An antibody Fv against a bacterial ASCH domain-containing protein

The surface covered by the antibody combined a helix rich in acidic side chains with neighbouring loops that displayed aromatic and other nonpolar groups. The target was a bacterial ASCH domain-containing protein, and the binder was an Fv made of heavy and light variable domains. All structures and changes in binding described here were predicted by a computational model, and none was observed in an experiment.

Target sequence: MTACGWRALSIIQPWTWCIAHGFKTVENRNWKPGNPGLRFRGDVLLHAGQKFDRDDYDWIAETFPNIPLPLPHEFERGGIIGRARIVDVVREMDSPWFFGPIGLVMADASPLPFQPCKGALGFFNPGEAARPFASPIPAHLAQGRLL

Starting Fv: VH: EVQLVQSGAEVKKPGASVKVSCKASGYDITDHRIYWVRQAPGQGLEWIGEIRPSYNVANFNEKFKSRATLTVDTSTSTAYLELSSLRSEDTAVYYCARLFKYDYWGQGTLVTVSS VL: DIQMTQSPSSLSASVGDRVTITCKASQNIQRSLAWFQQKPGKAPKGLIRSVNKLESGVPSRFSGSGSGTDFTLTISSLQPEDFATYYCQQLFGPVRTFGQGTKVEIK

This is the structural model for those sequences.
Amino acid sequence: MTACGWRALSIIQPWTWCIAHGFKTVENRNWKPGNPGLRFRGDVLLHAGQKFDRDDYDWIAETFPNIPLPLPHEFERGGIIGRARIVDVVREMDSPWFFGPIGLVMADASPLPFQPCKGALGFFNPGEAARPFASPIPAHLAQGRLL
Amino acid sequence: EVQLVQSGAEVKKPGASVKVSCKASGYDITDHRIYWVRQAPGQGLEWIGEIRPSYNVANFNEKFKSRATLTVDTSTSTAYLELSSLRSEDTAVYYCARLFKYDYWGQGTLVTVSS
Amino acid sequence: DIQMTQSPSSLSASVGDRVTITCKASQNIQRSLAWFQQKPGKAPKGLIRSVNKLESGVPSRFSGSGSGTDFTLTISSLQPEDFATYYCQQLFGPVRTFGQGTKVEIK
């Protein structure tokens, strides 16, 4: 059996790491109202893209000095680094981590061992890269898996 | 070495739109956020919004959210602010800036809105 | 949005005076506070970030302090080139609000 039930989401570092380690509970997107990903709820693999945003890194380090950020070169890129559960989609949120216009609200985040994997736009099927991880929530709760 | 050079002054009528350009040189524009700030005559600084060029996401002061658009053309290393439905209260000097670590500002663009 | 209230709105001081400008946030912004200087007819210039970290080339007579909601910019010995308007800005919330400014005039 493949891990065909998994969905993954590509996120620019250092945000991916912040979500995976539970410091950031929202992912910002500019998706339009018709995007079917807006209806997705359930387990998602957190994929770190190839890009690293140094301005965001510096802001996190200065604003939250108690967050134990890795050094810039230590951030894992180009693969799965964690998991979370998408529990809501909001257009407003009182959080320094939310800049909108759309927020994917994340719960139950945890880091996972790095698994190399190509990213894609929106929610995507990570294929064989998801094999090491436990099966996600049942298909009736993973309605956005058709990305 | 790092420079932000803005387009020239504009005179507009109420209801029109304006598009101010901000050309970055001396660095890769995708490496840093671009902030937009304005200052009406005799008034303080007002943050309009910012864009993260690396993933083309912008956020705005709620006051401008319905009328402002921020874009970046990476092939020309140029950021743009477009403000629509102009009113006389939009008369101001508009600045682009790159902040954090090393502070760089454009020279400002005067936009005058008068009937 | 997080509101930033500066005081005083203006002040006059002599060369050599110690000048203090305060900035109050409407909610806890931790240490995400910057200070800017603007001279007439010029773009603003960053002075301080993260409450107390001087930008490159900023004279040591400038200092910042505070945390949470209450912040202070101090010029320990005012110089003629310090005639300007000073702004605080919070960078904690996604809407990066400025204070209304403090004009410092040299007597």

Residues are numbered sequentially along each chain, not by an antibody convention. Binder residues are marked heavy or light, and unmarked residues belong to the target. In each round a script made replacements in the best design so far, called the parent.

The first round changed heavy Asp31 to Thr and heavy Ser54 to Val. Against the parent, the variant lost heavily on predicted affinity. Heavy Asp31, in CDR-H1, had only grazed Asp55, while heavy Ser54, in CDR-H2, had made a backbone hydrogen bond with Lys51 and a hydrogen bond with Asp53. Valine lacks the serine hydroxyl, but the variant could not be placed reliably on the target, so the loss could not be traced to either replacement. Both were dropped.

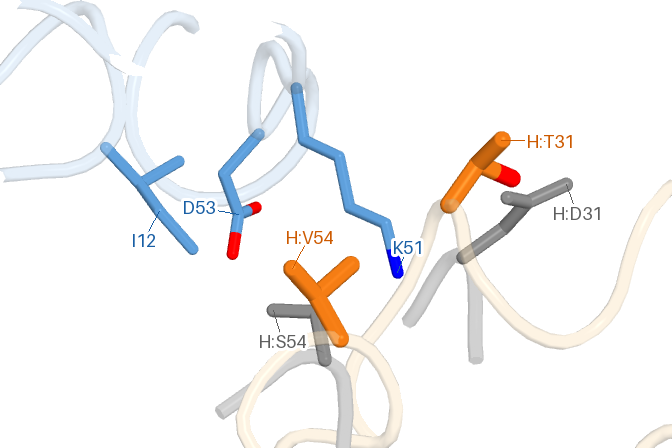
Heavy Ser54 to Val and heavy Asp31 to Thr are shown with Ile12, Lys51 and Asp53, with old side chains in gray, new ones in orange and target residues in blue. Dashes in these pictures mark polar contacts in a single prediction; only those that persist from model to model count as bonds in the text.

The second round changed heavy Asn59 to Asp and light Arg49 to Asn. The modelled interface bound far worse. Heavy Asn59, in CDR-H2, had rested against the target's Phe99, and light Arg49, a framework residue, had formed a salt bridge with Glu62. No dependable pose emerged for the variant. Together the replacements made the binder more negative, which probably suited this acidic surface poorly, and the parent was retained.

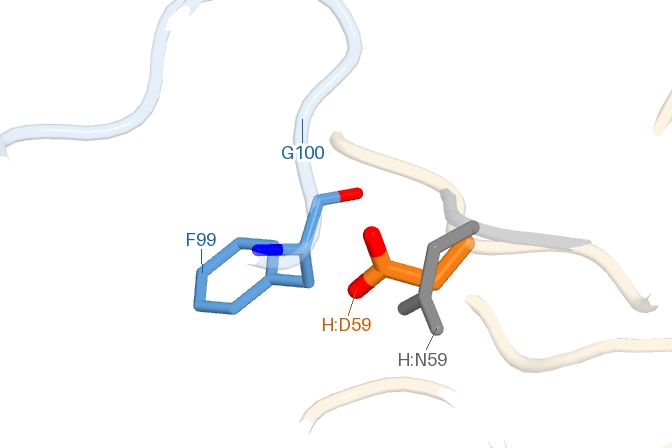
Heavy Asn59 to Asp is shown with the target's Phe99 and Gly100, with the variant laid onto the parent's pose.

The third round changed heavy Arg33 to Ile and heavy Ser54 to Val. The computed outcome was essentially flat for binding. Isoleucine in CDR-H1 preserved the backbone hydrogen bond and packing with Asp55 but gave up the salt bridge to Asp56. Heavy Val54 exchanged the serine's hydrogen bonds for packing against Ile12 and Lys51, and new nonpolar contact may have offset lost polar contact. The parent stayed. Since valine was tolerated here, suspicion for the first round shifted toward heavy Thr31, although that replacement was never tested alone.

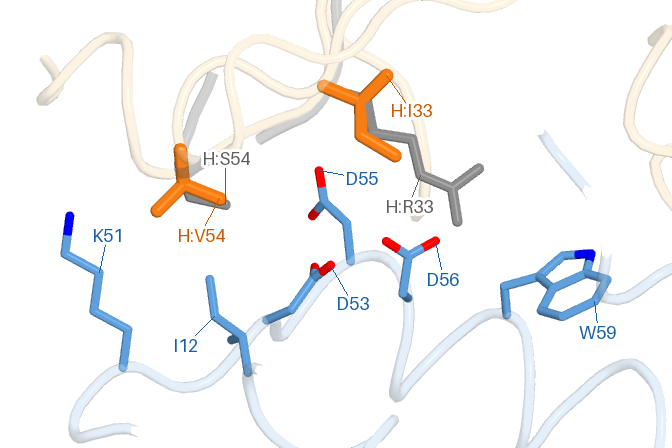
Heavy Arg33 to Ile and heavy Ser54 to Val are shown with Ile12, Lys51, Asp53, Asp55, Asp56 and Trp59.

The fourth round changed heavy Leu99 to Phe and heavy Phe100 to Tyr, both in CDR-H3. The predicted effect on binding was an improvement. Heavy Phe100 had lain against Trp59. Tyrosine kept that contact, extended it to Asp55, Asp58 and Glu62, and hydrogen-bonded to Glu62, as befits a ring with a hydroxyl at its tip. Heavy Phe99 merely brushed Asp55 and Trp59, where leucine had made no lasting contact. The tyrosine was therefore the likelier contributor, but the two were not separated, and both passed into the new parent.

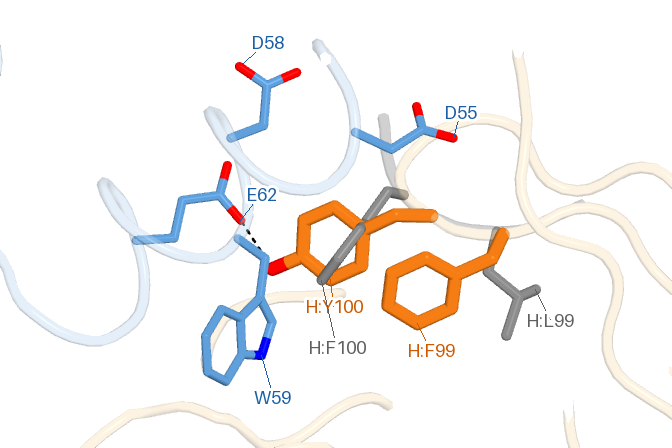
Heavy Phe100 to Tyr and heavy Leu99 to Phe are shown with Asp55, Asp58, Trp59 and Glu62.

The fifth round changed light Lys53 to Tyr in CDR-L2. The model classed the variant as affinity-preserving. In the parent the lysine had both packed against Glu62 and formed a salt bridge with it, whereas tyrosine only packed. This ion pair appeared dispensable, perhaps because other binder residues already engaged the same carboxylate. The replacement was not kept.

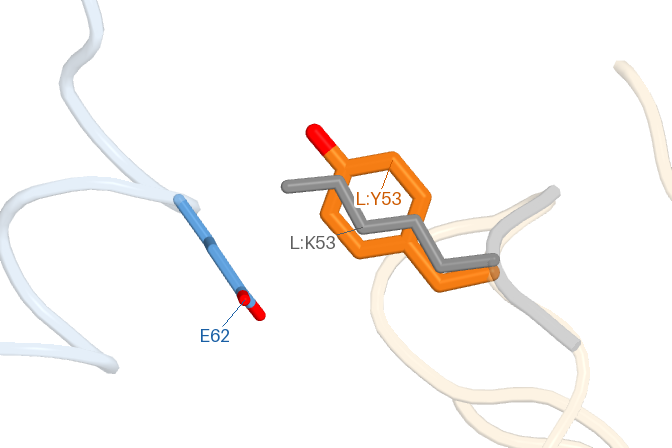
Light Lys53 to Tyr is shown with Glu62.

The sixth round changed heavy Ser54 to Met and light Gly93 to Tyr. In the prediction, the pair seemed to help binding. By this stage heavy Ser54 made only glancing contact with Lys51, and light Gly93, in CDR-L3, had no consistent partner. The long, flexible methionine spread across Ile12, Lys51, Phe52 and Asp53, while the tyrosine settled against Ser95 and Pro96. Each replacement filled underused space, and either or both could have supplied the gain. The variant became the parent.

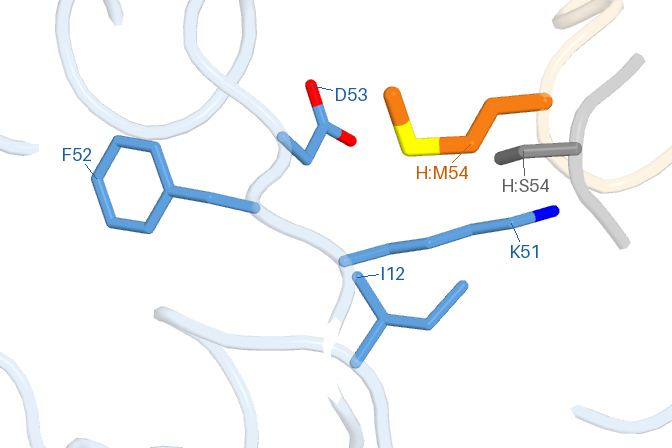
Heavy Ser54 to Met is shown with Ile12, Lys51, Phe52 and Asp53.

The seventh round changed heavy Tyr100 to His and light Pro94 to Asp. The variant lost to the parent on predicted affinity. The smaller histidine still touched Asp58 but gave up the tyrosine's packing against Trp59 and Glu62, along with its hydrogen bonds to Glu62 and the Asp58 backbone. Light Asp94, in CDR-L3, lay against the target's Phe99 as proline had, though a carboxylate is a poor partner for an aromatic face. Both changes plausibly contributed, and neither was carried forward.

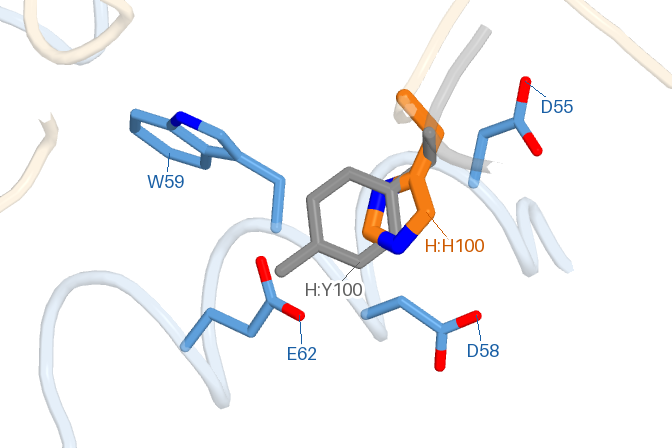
Heavy Tyr100 to His is shown with Asp55, Asp58, Trp59 and Glu62.

The eighth round changed light Ser50 to Ile in CDR-L2. The modelled interface bound about as well as the parent's. Serine had hydrogen-bonded to Glu62, and isoleucine packed against that residue instead. As with light Lys53, a single polar link to Glu62 could apparently be traded for nonpolar contact at little cost. The parent was unchanged.

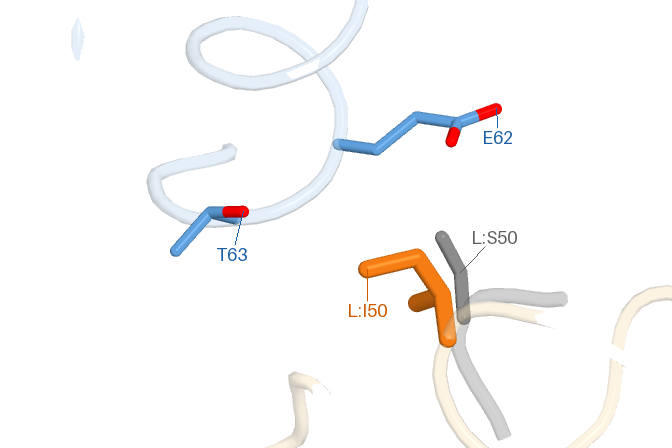
Light Ser50 to Ile is shown with Glu62 and Thr63.

The ninth round changed heavy Arg52 to Asn and light Leu91 to Gly. The computed outcome was strongly negative for binding. Heavy Arg52, in CDR-H2, had paired with Asp56 while lying against the target's Phe99, a double role that the short, neutral asparagine was unlikely to fill. Light Leu91 had made a backbone hydrogen bond with Trp59, and glycine may have loosened that part of CDR-L3. The variant had no well-defined pose, so these explanations remained inferences. It was discarded.

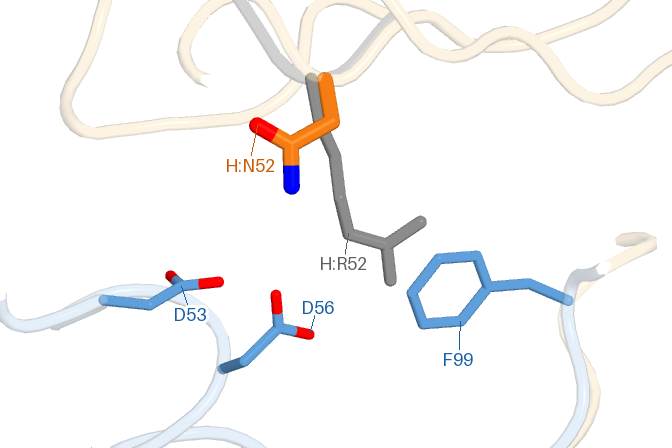
Heavy Arg52 to Asn is shown with the target's Asp53, Asp56 and Phe99, with the variant laid onto the parent's pose.

The tenth round changed heavy His32 to Arg and light Ser50 to Thr. The predicted effect on binding was neutral. In CDR-H1, arginine kept the histidine's packing against Asp55 and exchanged its hydrogen bond for salt bridges to Asp55 and Asp58. Threonine preserved the hydrogen bond to Glu62. The added ion pairs brought no evident benefit, possibly because the cost of stripping water from charged groups cancelled their attraction. The parent was retained.

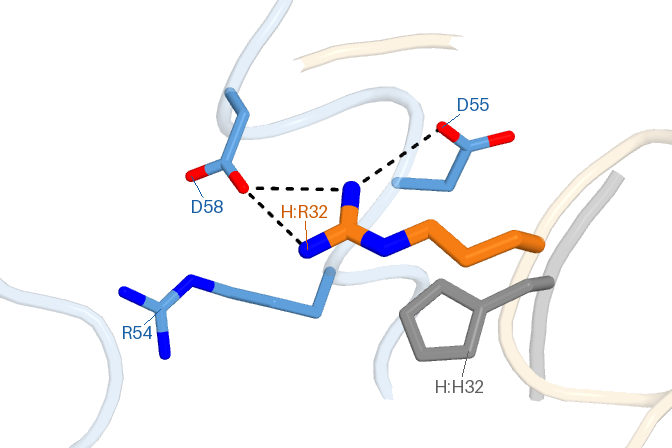
Heavy His32 to Arg is shown with Arg54, Asp55 and Asp58.

The eleventh round changed heavy Arg33 to Tyr and heavy Arg52 to Leu. The model classed the variant as sharply affinity-lowering. Both arginines had formed salt bridges with Asp56. Neither new residue held a stable contact with the target, and the Fv adopted a different pose. Since heavy Arg33 had been given up without net loss in the third round, the result suggested that heavy Arg52, or at least some positive charge beside Asp56, anchored the complex. The replacements were dropped.

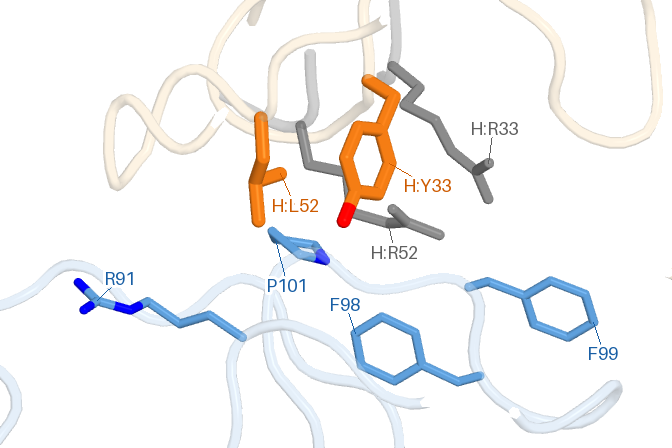
Heavy Arg33 to Tyr and heavy Arg52 to Leu are shown with the target's Arg91, Phe98, Phe99 and Pro101, with the parent laid onto the variant's pose.

The twelfth round changed heavy Val57 to Met in CDR-H2. This replacement was predicted to help binding. Valine had touched only Asn30 in the parent, whereas methionine reached Asn28, Arg29, Asn30 and the target's Phe99, and heavy Asn59 also regained contact with that ring. Here the gain belonged to a single replacement, probably because a longer, unbranched side chain could span the gap between strand and loop. It entered the parent.

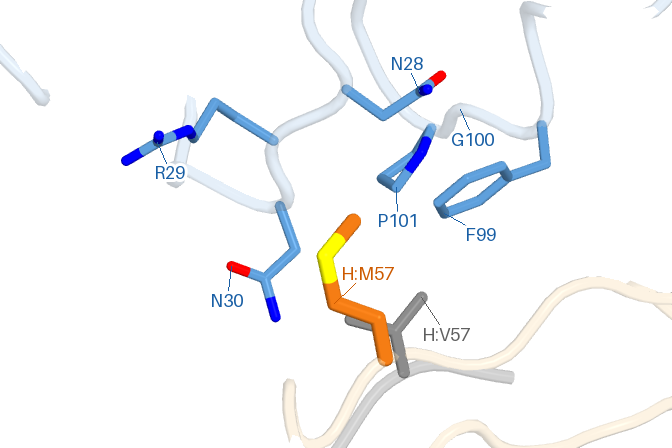
Heavy Val57 to Met is shown with the target's Asn28, Arg29, Asn30, Phe99, Gly100 and Pro101.

The thirteenth round changed light Tyr93 to Lys. The variant tied with the parent on predicted affinity. Lysine kept the packing against Ser95 and Pro96 and added contact and a salt bridge with the target's Asp94, while light Lys53 lost its salt bridge to Glu62. An aromatic ring was apparently not required here, since a long aliphatic stem could cover the same loop. The tyrosine stayed.

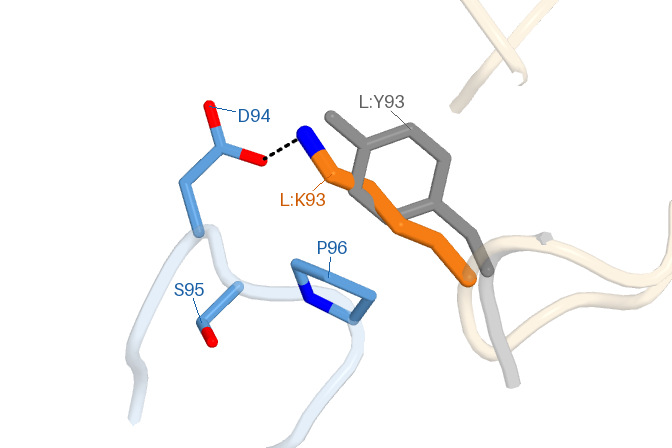
Light Tyr93 to Lys is shown with the target's Asp94, Ser95 and Pro96.

The fourteenth round changed heavy Tyr55 to Ile and light Leu91 to Ser. The modelled interface bound much as before. In CDR-H2, isoleucine retained contact with Ile12 but lost the tyrosine's packing and hydrogen bonds with Trp15 and Asp53, and the contacts did not explain why this cost so little. Light Ser91 kept the backbone hydrogen bond to Trp59, showing that this bond did not require leucine. The parent was retained.

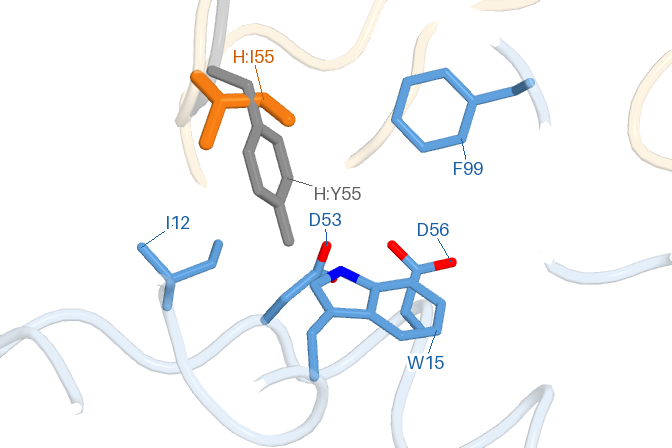
Heavy Tyr55 to Ile is shown with the target's Ile12, Trp15, Asp53, Asp56 and Phe99.

The best design overall was that of the twelfth round, carrying heavy Met54, Met57, Phe99 and Tyr100 together with light Tyr93. It was predicted to bind far better than the starting Fv, through a confidently modelled interface.

Final Fv: VH: EVQLVQSGAEVKKPGASVKVSCKASGYDITDHRIYWVRQAPGQGLEWIGEIRPMYNMANFNEKFKSRATLTVDTSTSTAYLELSSLRSEDTAVYYCARFYKYDYWGQGTLVTVSS VL: DIQMTQSPSSLSASVGDRVTITCKASQNIQRSLAWFQQKPGKAPKGLIRSVNKLESGVPSRFSGSGSGTDFTLTISSLQPEDFATYYCQQLFYPVRTFGQGTKVEIK

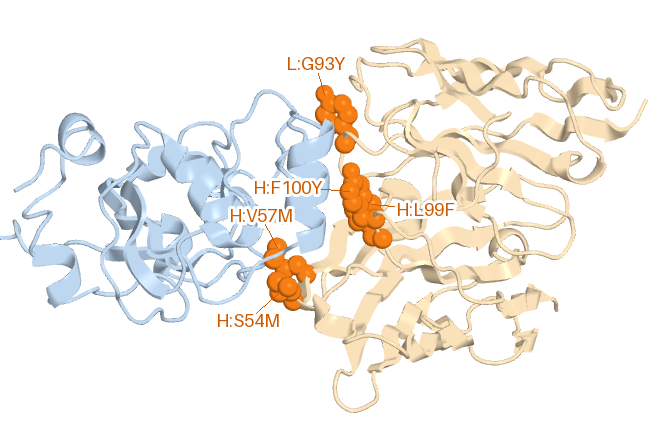
The whole final complex is shown with the target in pale blue, the binder in pale orange and the side chains that differ from the start as orange spheres.

The predictions favored a binder that held the acidic helix with well-placed polar groups and extended its packing over the surrounding surface. At the centre they favored arginine at heavy 52, between Asp56 and the target's Phe99, and tyrosine at heavy 100, across Asp58, Trp59 and Glu62. Around these they favored long nonpolar side chains, most clearly methionine at heavy 57 and probably also at heavy 54, with tyrosine or lysine at light 93 to cover Ser95 and Pro96. Light 50, 53 and 91 and heavy 55 tolerated substitution, and additional salt bridges gave no net gain. The changes to avoid, although each was tested only as part of a pair, were removing heavy Arg52 or light Arg49, shrinking heavy Tyr100, placing aspartate beside the target's Phe99, and introducing threonine at heavy 31 or glycine at light 91.